# Substitutions in a minibinder against a DjlA N-terminal domain protein

The target is a co-chaperone DjlA N-terminal domain-containing protein from Oceanospirillaceae, possibly just one domain of it.

Target sequence: MIKALFSKLLAPTEPVQEVDVQLASAVLLVEIMSADHSIDAAEQTALIMVLSKLFAISKSDAETLMAEASAKAKDSVDLFRFTEAVHKRFSEAQKFQLIVGLWAVAYASNGLDKYEEHMIRRISDLLYIPHGEFIRAKLIAREQA

Starting minibinder, 71 residues: DVASALSFLNDDSLDNFFFSIFRYLKRAKKSGDSNYAAYEEIFDAYDAEEDEEDLYEDEEFLAEFLALLDQ

Predicted starting complex, target first:
């Protein structure tokens, strides 16, 4: 396991390709929810709601985006690349709404997991979200859960 | 060794390494991995709120945790 992980992390990176910000955001949300890229019905519902609200798209389009993101997450260990795509394309307000969404999906999995908290914190740091805003997003998502 | 291999990771790869660690720990907890208690103890020791240390940059945590996984 460890040798395979290091081999993958140390391997030459593929050529840089443009990453769609909607897909990048959806991948980040899937990774927070899924330990093995399997998501249950409650988690799917939460993810669809978050995607629909974040991008102002239909439930059907959010379902399509979720399926695409799940497939992409399965093939990738490069969450930094997806976070960078969000950083380059999102406004501060959009970044904040994504962080609220990350907390919302984390709460959907029958309570907040401490490893999910650390993942959300790292993503927030990479997006340069101030700690106070990180906490405020958590409180907003918790109240809406 | 593990510590030497970690020193060759750039910041991008190191972040992805930590994301993999957190995902692994979540899976181990959910599946009832017989070693999970040991993994959690290591994680909690370095994640002490009082220190506010960034686990992401803690080479001792990484080396200890990875040594346990390599068993």
């Amino acid at each position: 396991m460890i040798k395979a992980l290091f081999s993958k992390l140390l391997a030459p990176t593929e050529p840089v390709q443009e990453v769609d910000v909607q897909l990048a955001s959806a991948v980040l949300l899937v990774e927070i929810m899924s330990a093995d890229h399997s998501i249950d019905a409650a988690e799917q519902t939460a993810l669809i709601m978050v995607l629909s609200k974040l991008f102002a798209i239909s439930k059907s389009d959010a379902e399509t985006l979720m399926a695409e993101a799940s497939a992409k997450a399965k093939d990738s260990v490069d969450l930094f690349r997806f976070t960078e795509a969000v950083h380059k394309r999102f406004s501060e307000a959009q970044k904040f709404q994504l962080i609220v969404g990350l907390w919302a999906v984390a709460y959907a999995s029958n309570g907040l997991d401490k490893y999910e908290e650390h993942m959300i914190r790292r993503i927030s740091d990479l997006l340069y979200i101030p700690h106070g805003e990180f906490i405020r997003a958590k409180l907003i998502a918790r109240e809406q859960a | 060794d593990v510590a030497s291999a970690l020193s060759f990771l750039n910041d991008d790869s190191l972040d992805n390494f930590f994301f993999s660690i957190f995902r692994y720990l979540k899976r181990a907890k959910k599946s009832g991995d017989s070693n999970y208690a040991a993994y959690e103890e290591i994680f909690d020791a370095y994640d002490a709120e009082e220190d506010e240390e960034d686990l992401y940059e803690d080479e001792e945590f990484l080396a200890e945790f990875l040594a346990l996984l390599d068993q």

The site includes the target's hydrophobic N-terminal helix (I2, L5, F6, L9, L10), the segments E31 to A35 and V77 to F80, and the stretch from D113 to L126. Of the binder's four helices, helix 2 runs across the site, helix 3 sits beside target K114, Y115 and H118, and helices 1 and 4 meet the N-terminal helix.

All structures and binding effects here are computed, not measured. Each variant is built on and compared with the current lead, initially the starting design. Substitutions are always in the binder.

## V2->Y + E50->Y + L66->I

Predicted binding after these substitutions remains comparable, and the lead is unchanged. In helix 1, Y2 rests against target F6, which V2 only grazes. In helix 4, I66 gives up L66's packing on target F6 and hardly reaches target I2, so gain and loss may cancel. Loop position 50 has no stable contact either way.

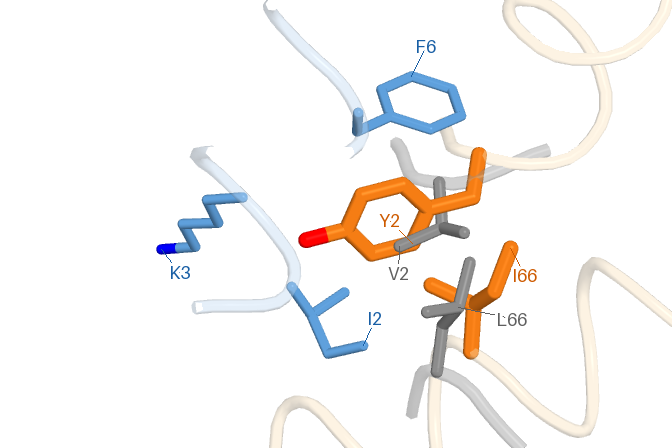
V2->Y and L66->I near target I2, K3 and F6, with old side chains gray, new ones orange and target residues blue. In every panel, a dashed line is a polar contact in that particular model; the text follows the consensus of the predictions, so the two can differ.

## N16->Y + L25->K

According to the model, this helix 2 pair likely diminishes binding, and it is dropped. The variant has no reliable placement on the target. Binder N16 hydrogen-bonds to target D78 and the backbone of L79 and F80, a fit that bulky tyrosine probably cannot copy. Lysine also puts a charge where binder L25 lies against target Y115.

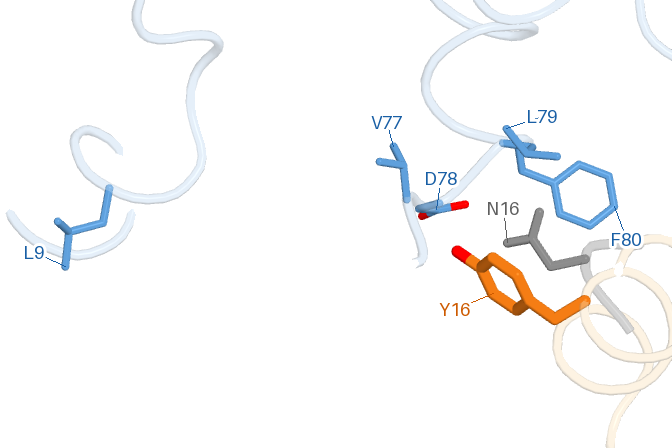
N16->Y beside target L9 and V77 to F80.

## S13->N + Y24->R + L25->I

Next to the current lead, this variant is predicted to bind worse and is set aside. In the lead's helix 2, S13 hydrogen-bonds to the target L9 backbone, Y24 touches target M1, and L25 touches target Y115. The variant's docking is uncertain, so no single substitution can be blamed.

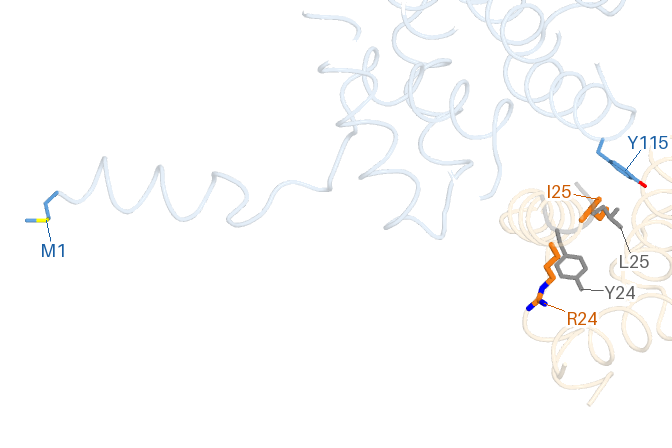
L25->I and Y24->R with target M1 and Y115.

## S13->W + D44->W + D54->W

With these tryptophans, binding is expected to decrease, and the lead stays. No dependable complex emerges. Binder D44 in helix 3 and D54 in a loop form salt bridges with target K114 and R122. Tryptophan cannot supply those charges and is far larger than binder S13.

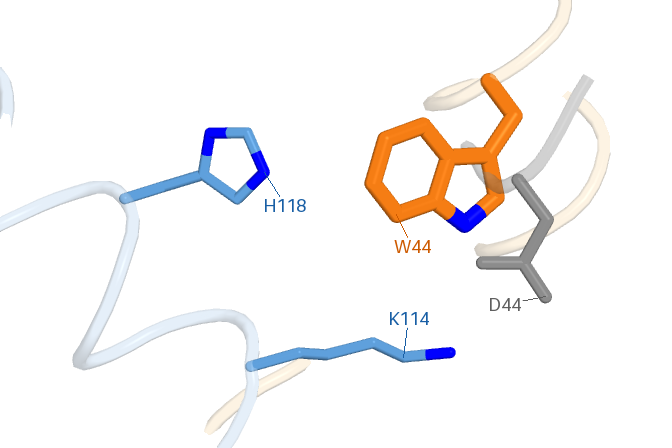
D44->W near target K114 and H118, with the variant laid onto the earlier design's pose.

## F17->L + L66->I

The predicted effect on binding is favorable, and this variant becomes the current lead. In helix 2, L17 keeps F17's contacts with target F6 and L9 but lets go of L5. Binder I66 holds target F6 while losing I2. The contacts shrink, so they do not explain the gain.

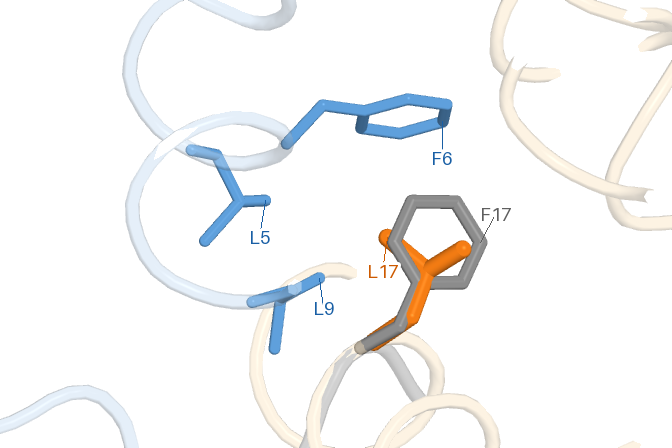
F17->L facing target L5, F6 and L9.

## K26->L + K29->F + E40->L

Modelled binding deteriorates sharply, with no trustworthy pose, and the variant is discarded. Binder K26 in helix 2 bonds to the target I32 backbone and pairs with target E116. Binder E40 in helix 3 pairs with target K114, while binder K29 makes only glancing contact. Hydrophobic side chains cannot form these salt bridges, a plausible cause.

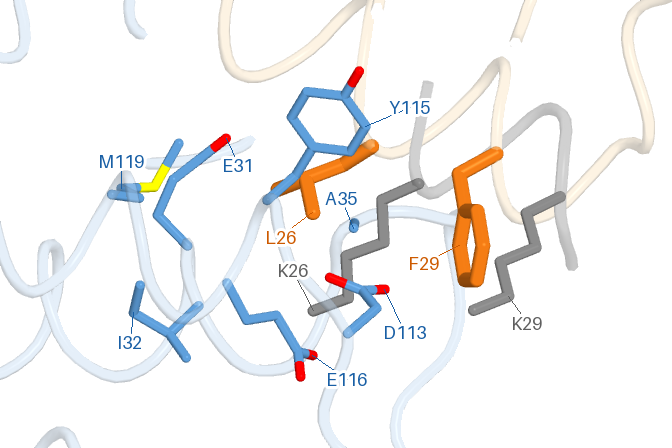
K26->L and K29->F near target I32, A35, D113, Y115 and E116.

## D12->E + D15->V

The model suggests these substitutions have little effect on binding, so neither is kept. Both sit early in helix 2 and still lean on target F80. Valine forfeits binder D15's salt bridge to target R122, which appears dispensable in this combination.

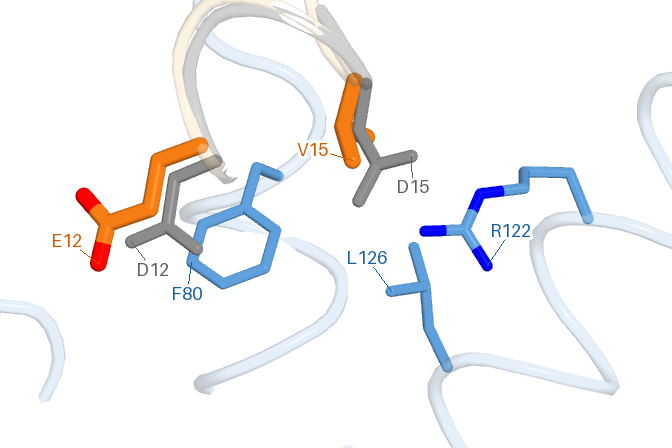
D15->V and D12->E with target F80, R122 and L126.

## D15->Q + K26->R

Compared with the current lead, this variant is predicted to bind far worse and is rejected. Glutamine removes the charge facing target R122, and arginine enlarges the cation beside target I32 and E116. The model cannot place the binder with confidence, and the old contacts do not explain so large a loss.

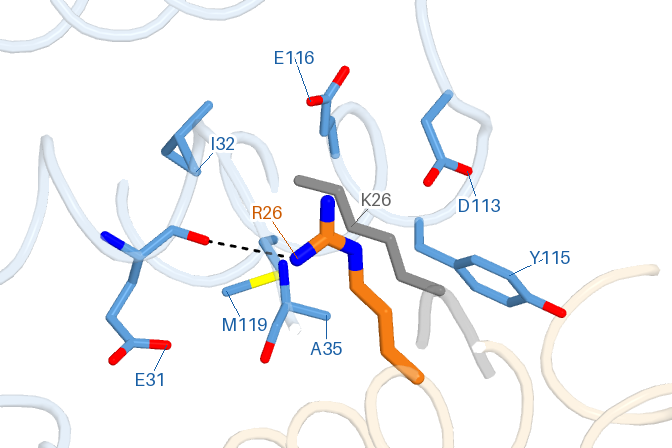
K26->R near target E31, I32, A35, Y115 and E116.

## S20->P + L55->P

Binding is expected to stay level, and the lead stands. In helix 2, P20 sits against target L5, which S20 only brushes. In the loop, P55 loses L55's contact with target H118, though binder Y46 now reaches that histidine, perhaps compensating.

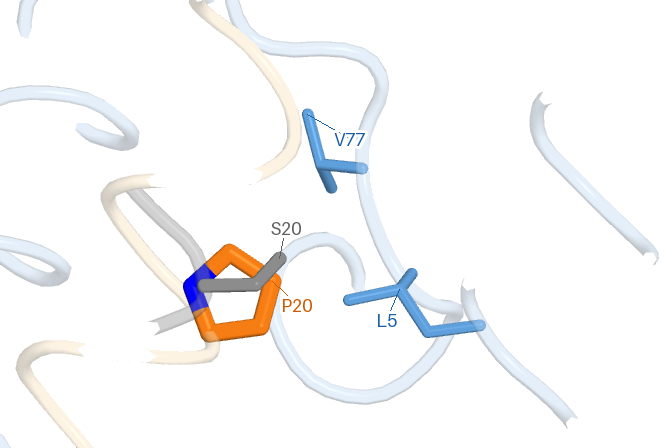
S20->P beside target L5 and V77.

## N16->K + F19->Y

This pair is computed to be unfavorable, lacks a settled pose and is not retained. Lysine removes the short amide of binder N16 that bonds to the target backbone at L79 and F80. Binder F19, also in helix 2, nestles among target L79, M119, R122, I123 and L126, largely nonpolar surroundings that may suit a hydroxyl poorly.

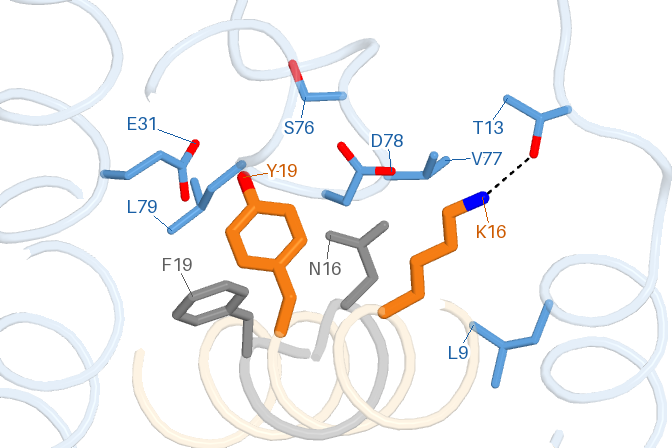
F19->Y and N16->K near target E31 and S76 to L79.

## A5->R + F8->G

Predicted binding remains comparable, and the lead is unchanged. In helix 1, R5 touches target F6 as A5 does. Binder position 8 only skims target L10 with or without its ring, suggesting that this edge is tolerant.

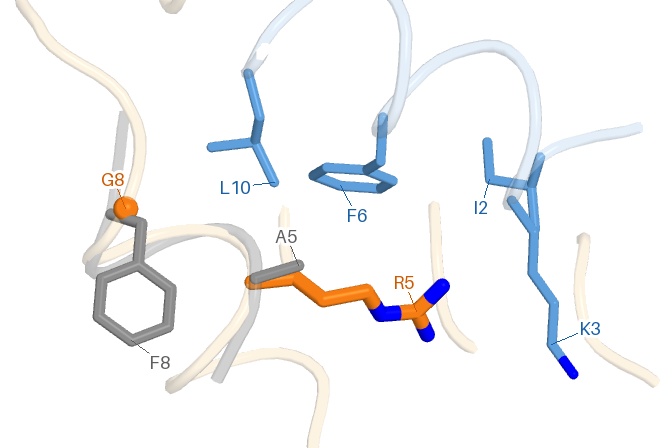
A5->R and F8->G with target I2, K3, F6 and L10.

## F19->Y + L25->E

By the model's account, this pair likely diminishes binding greatly, and it is dropped. Again no reliable complex forms. The hydroxyl returns to the hydrophobic pocket by target L79 and M119, and an acid replaces the leucine against target Y115. Either could be costly, since both make nonpolar contacts more polar.

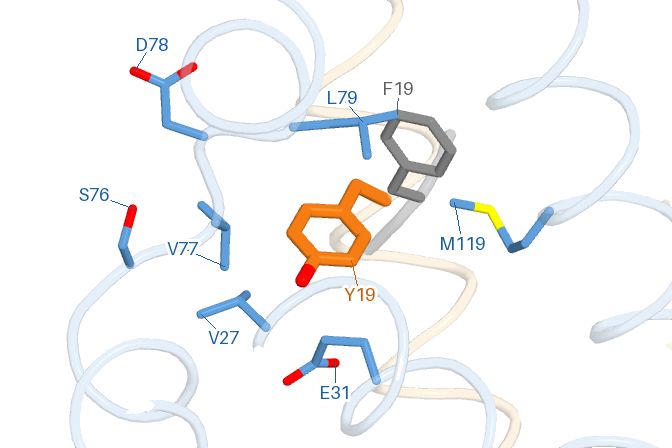
F19->Y near target V27, E31, L79 and M119.

## D12->R + D15->N + K26->R

This variant is predicted to bind better than the current lead and replaces it. Where binder D12 only touches target F80, R12 forms a salt bridge with target E84 and hydrogen bonds to Y128 and the L126 backbone. Binder N15 trades the salt bridge with target R122 for a hydrogen bond. Binder R26 keeps the lysine's contacts and adds a bond to the target E31 backbone.

Arginine's reach and extra donors plausibly help. However, K26->R also appears in the poorly predicted D15->Q variant, so its value may depend on the accompanying substitutions.

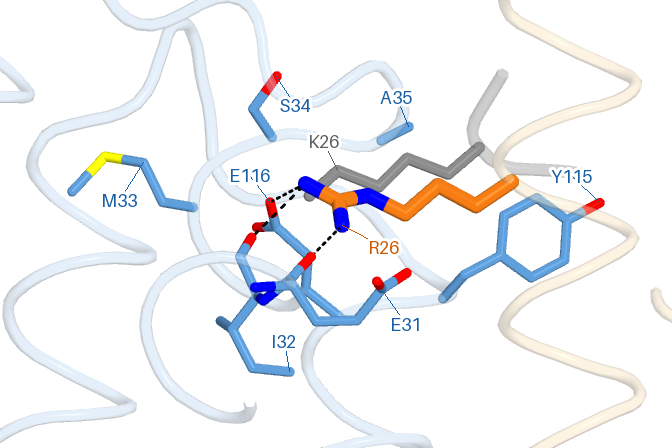
K26->R with target E31 to A35, Y115 and E116.

## N15->D + K30->N

Binding is expected to decrease, so the lead stays. Binder D15 regains its salt bridge with target R122, but N30 in helix 2 loses the one between K30 and target D36. Binder R12 also moves from target L126 toward D78 and F80. The lost charge pair is one possible cause.

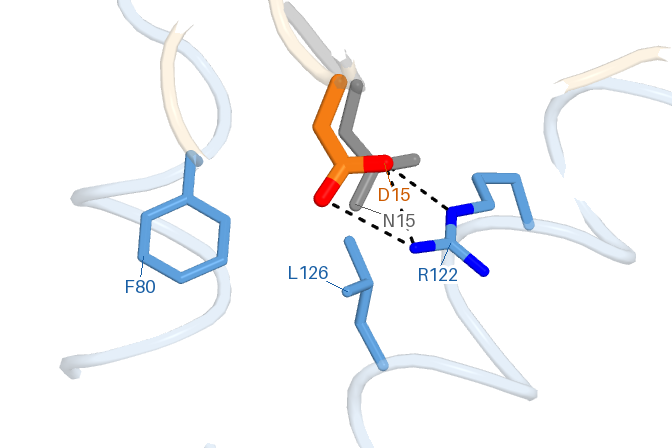
N15->D near target F80, R122 and L126, with the old binder laid onto the new pose.

## S20->A + F22->L

The predicted effect is strongly favorable, making this the current lead. In helix 2, L22 fits against target Y115, H118 and M119, whereas F22 lies on H118 and R122. Binder A20 loses serine's contact with target L5. The binder shifts, and its R12 leaves target E84 for D78 and the L9 backbone. A smaller side chain at 22 and helix-favoring alanine at 20 may seat the helix better, but their contributions cannot be separated.

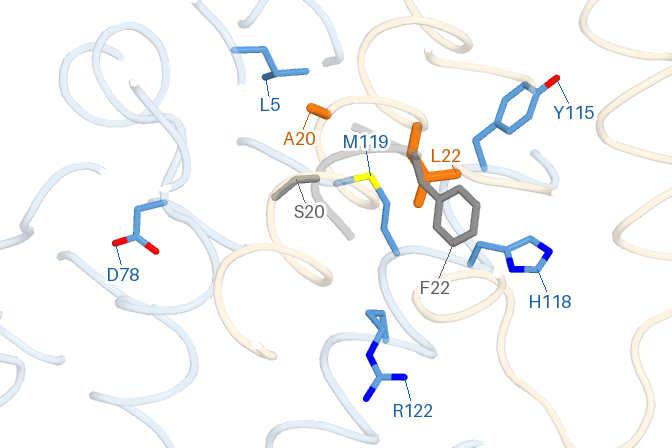
F22->L and S20->A with target L5, D78, Y115, H118, M119 and R122.

## F18->M + E50->Y

Modelled binding deteriorates greatly, and the variant is discarded. Binder F18 in helix 2 lies against target H118 and R122, while M18 finds no lasting contact. E50->Y remains off the interface and was earlier part of a neutral variant. That points toward the lost ring, whose flat face suits histidine and arginine.

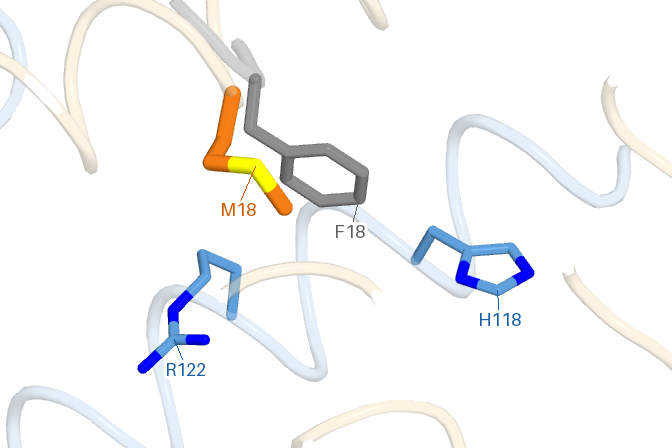
F18->M beside target H118 and R122.

## L9->M + S13->D + D51->E

The model indicates little effect on binding, and none of these is kept. In the loop before helix 2, binder M9 retains leucine's contacts with target F6 and L10 and adds target L9. Binder D13 touches that same leucine but loses serine's hydrogen bond to its backbone. Loop position 51 stays clear of the target.

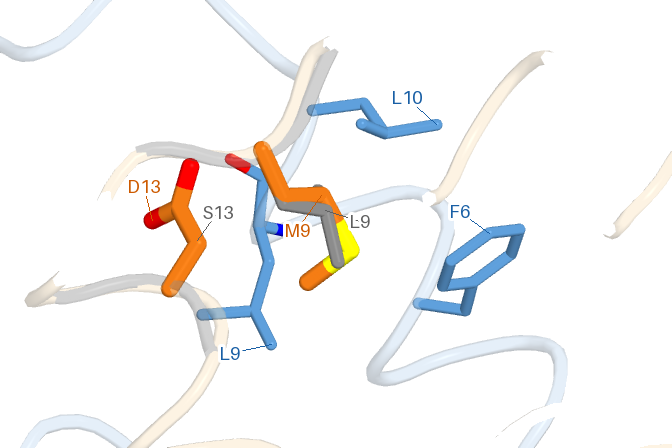
L9->M and S13->D with target F6, L9 and L10.

## N16->L + D44->E

Next to the current lead, this variant is predicted to bind worse and is set aside. Binder E44 preserves the salt bridge with target K114. Binder L16 contacts target L79, F80 and L126 but cannot make asparagine's hydrogen bonds, and the pose moves. Those bonds seem worth more than the added hydrophobic contact.

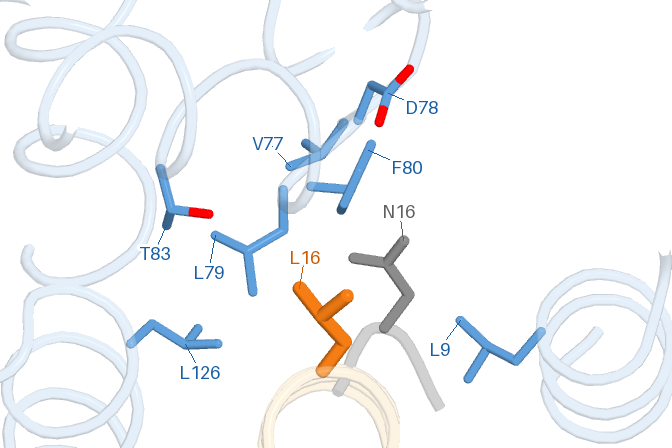
N16->L near target L9, D78, L79, F80 and L126.

## R12->V + R26->F

Binding is expected to decrease, and the lead stands. Binder V12 still touches target F80 but loses the bonds to target D78 and the L9 backbone. Binder F26 covers target A35 and Y115 without the E116 salt bridge or the backbone bonds to E31 and I32. Packing alone apparently does not replace these polar links.

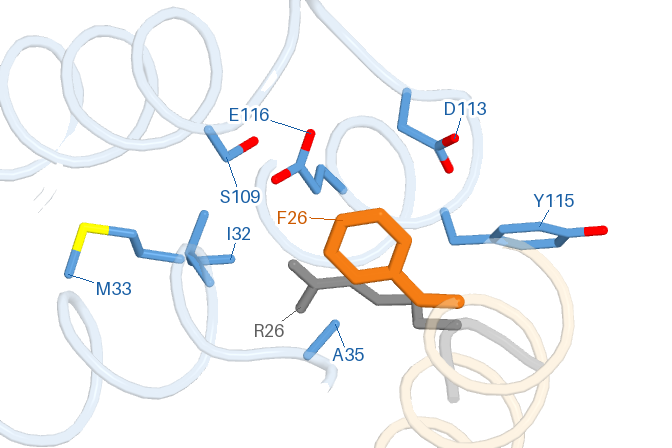
R26->F near target I32, A35, D113, Y115 and E116.

## The resulting design

The best design carries D12->R + D15->N + F17->L + S20->A + F22->L + K26->R + L66->I. It is predicted to bind far better than the start, with a confidently modelled interface.

Final sequence: DVASALSFLNDRSLNNLFFAILRYLRRAKKSGDSNYAAYEEIFDAYDAEEDEEDLYEDEEFLAEFIALLDQ

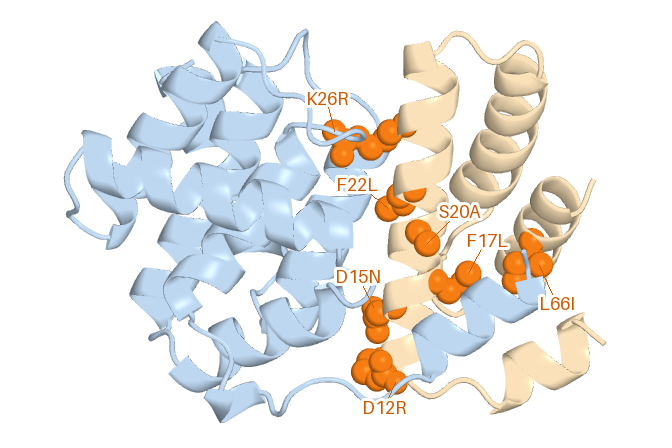
The whole final complex, with the target pale blue, the binder pale orange and side chains that differ from the start as orange spheres.

## What this target wants

The predictions favor an interface carried by binder helix 2, with a hydrophobic center. Binder F19 fills the pocket around target L79, M119 and I123, and F18 lies against target H118 and R122. Leucines at binder 22 and 25 meet target Y115. The improving variants also place leucine at 17 and alanine at 20.

Around that center, the predictions favor polar anchors. Binder N16 bonds to target D78 and the L79 and F80 backbone, and N15 bonds to target R122. Binder R12, R23, R26 and K30 pair with target D78, E31, E116 and D36, respectively. Acids at binder 40, 44 and 54 face target K114 and R122. Binder positions 2, 5, 8, 50 and 51 appear more tolerant.

The predictions argue against replacing N16, adding a hydroxyl at 19, removing the ring at 18, putting a charge at 25, or making 26 hydrophobic. Every variant changes several residues, so these preferences remain inferences from combinations.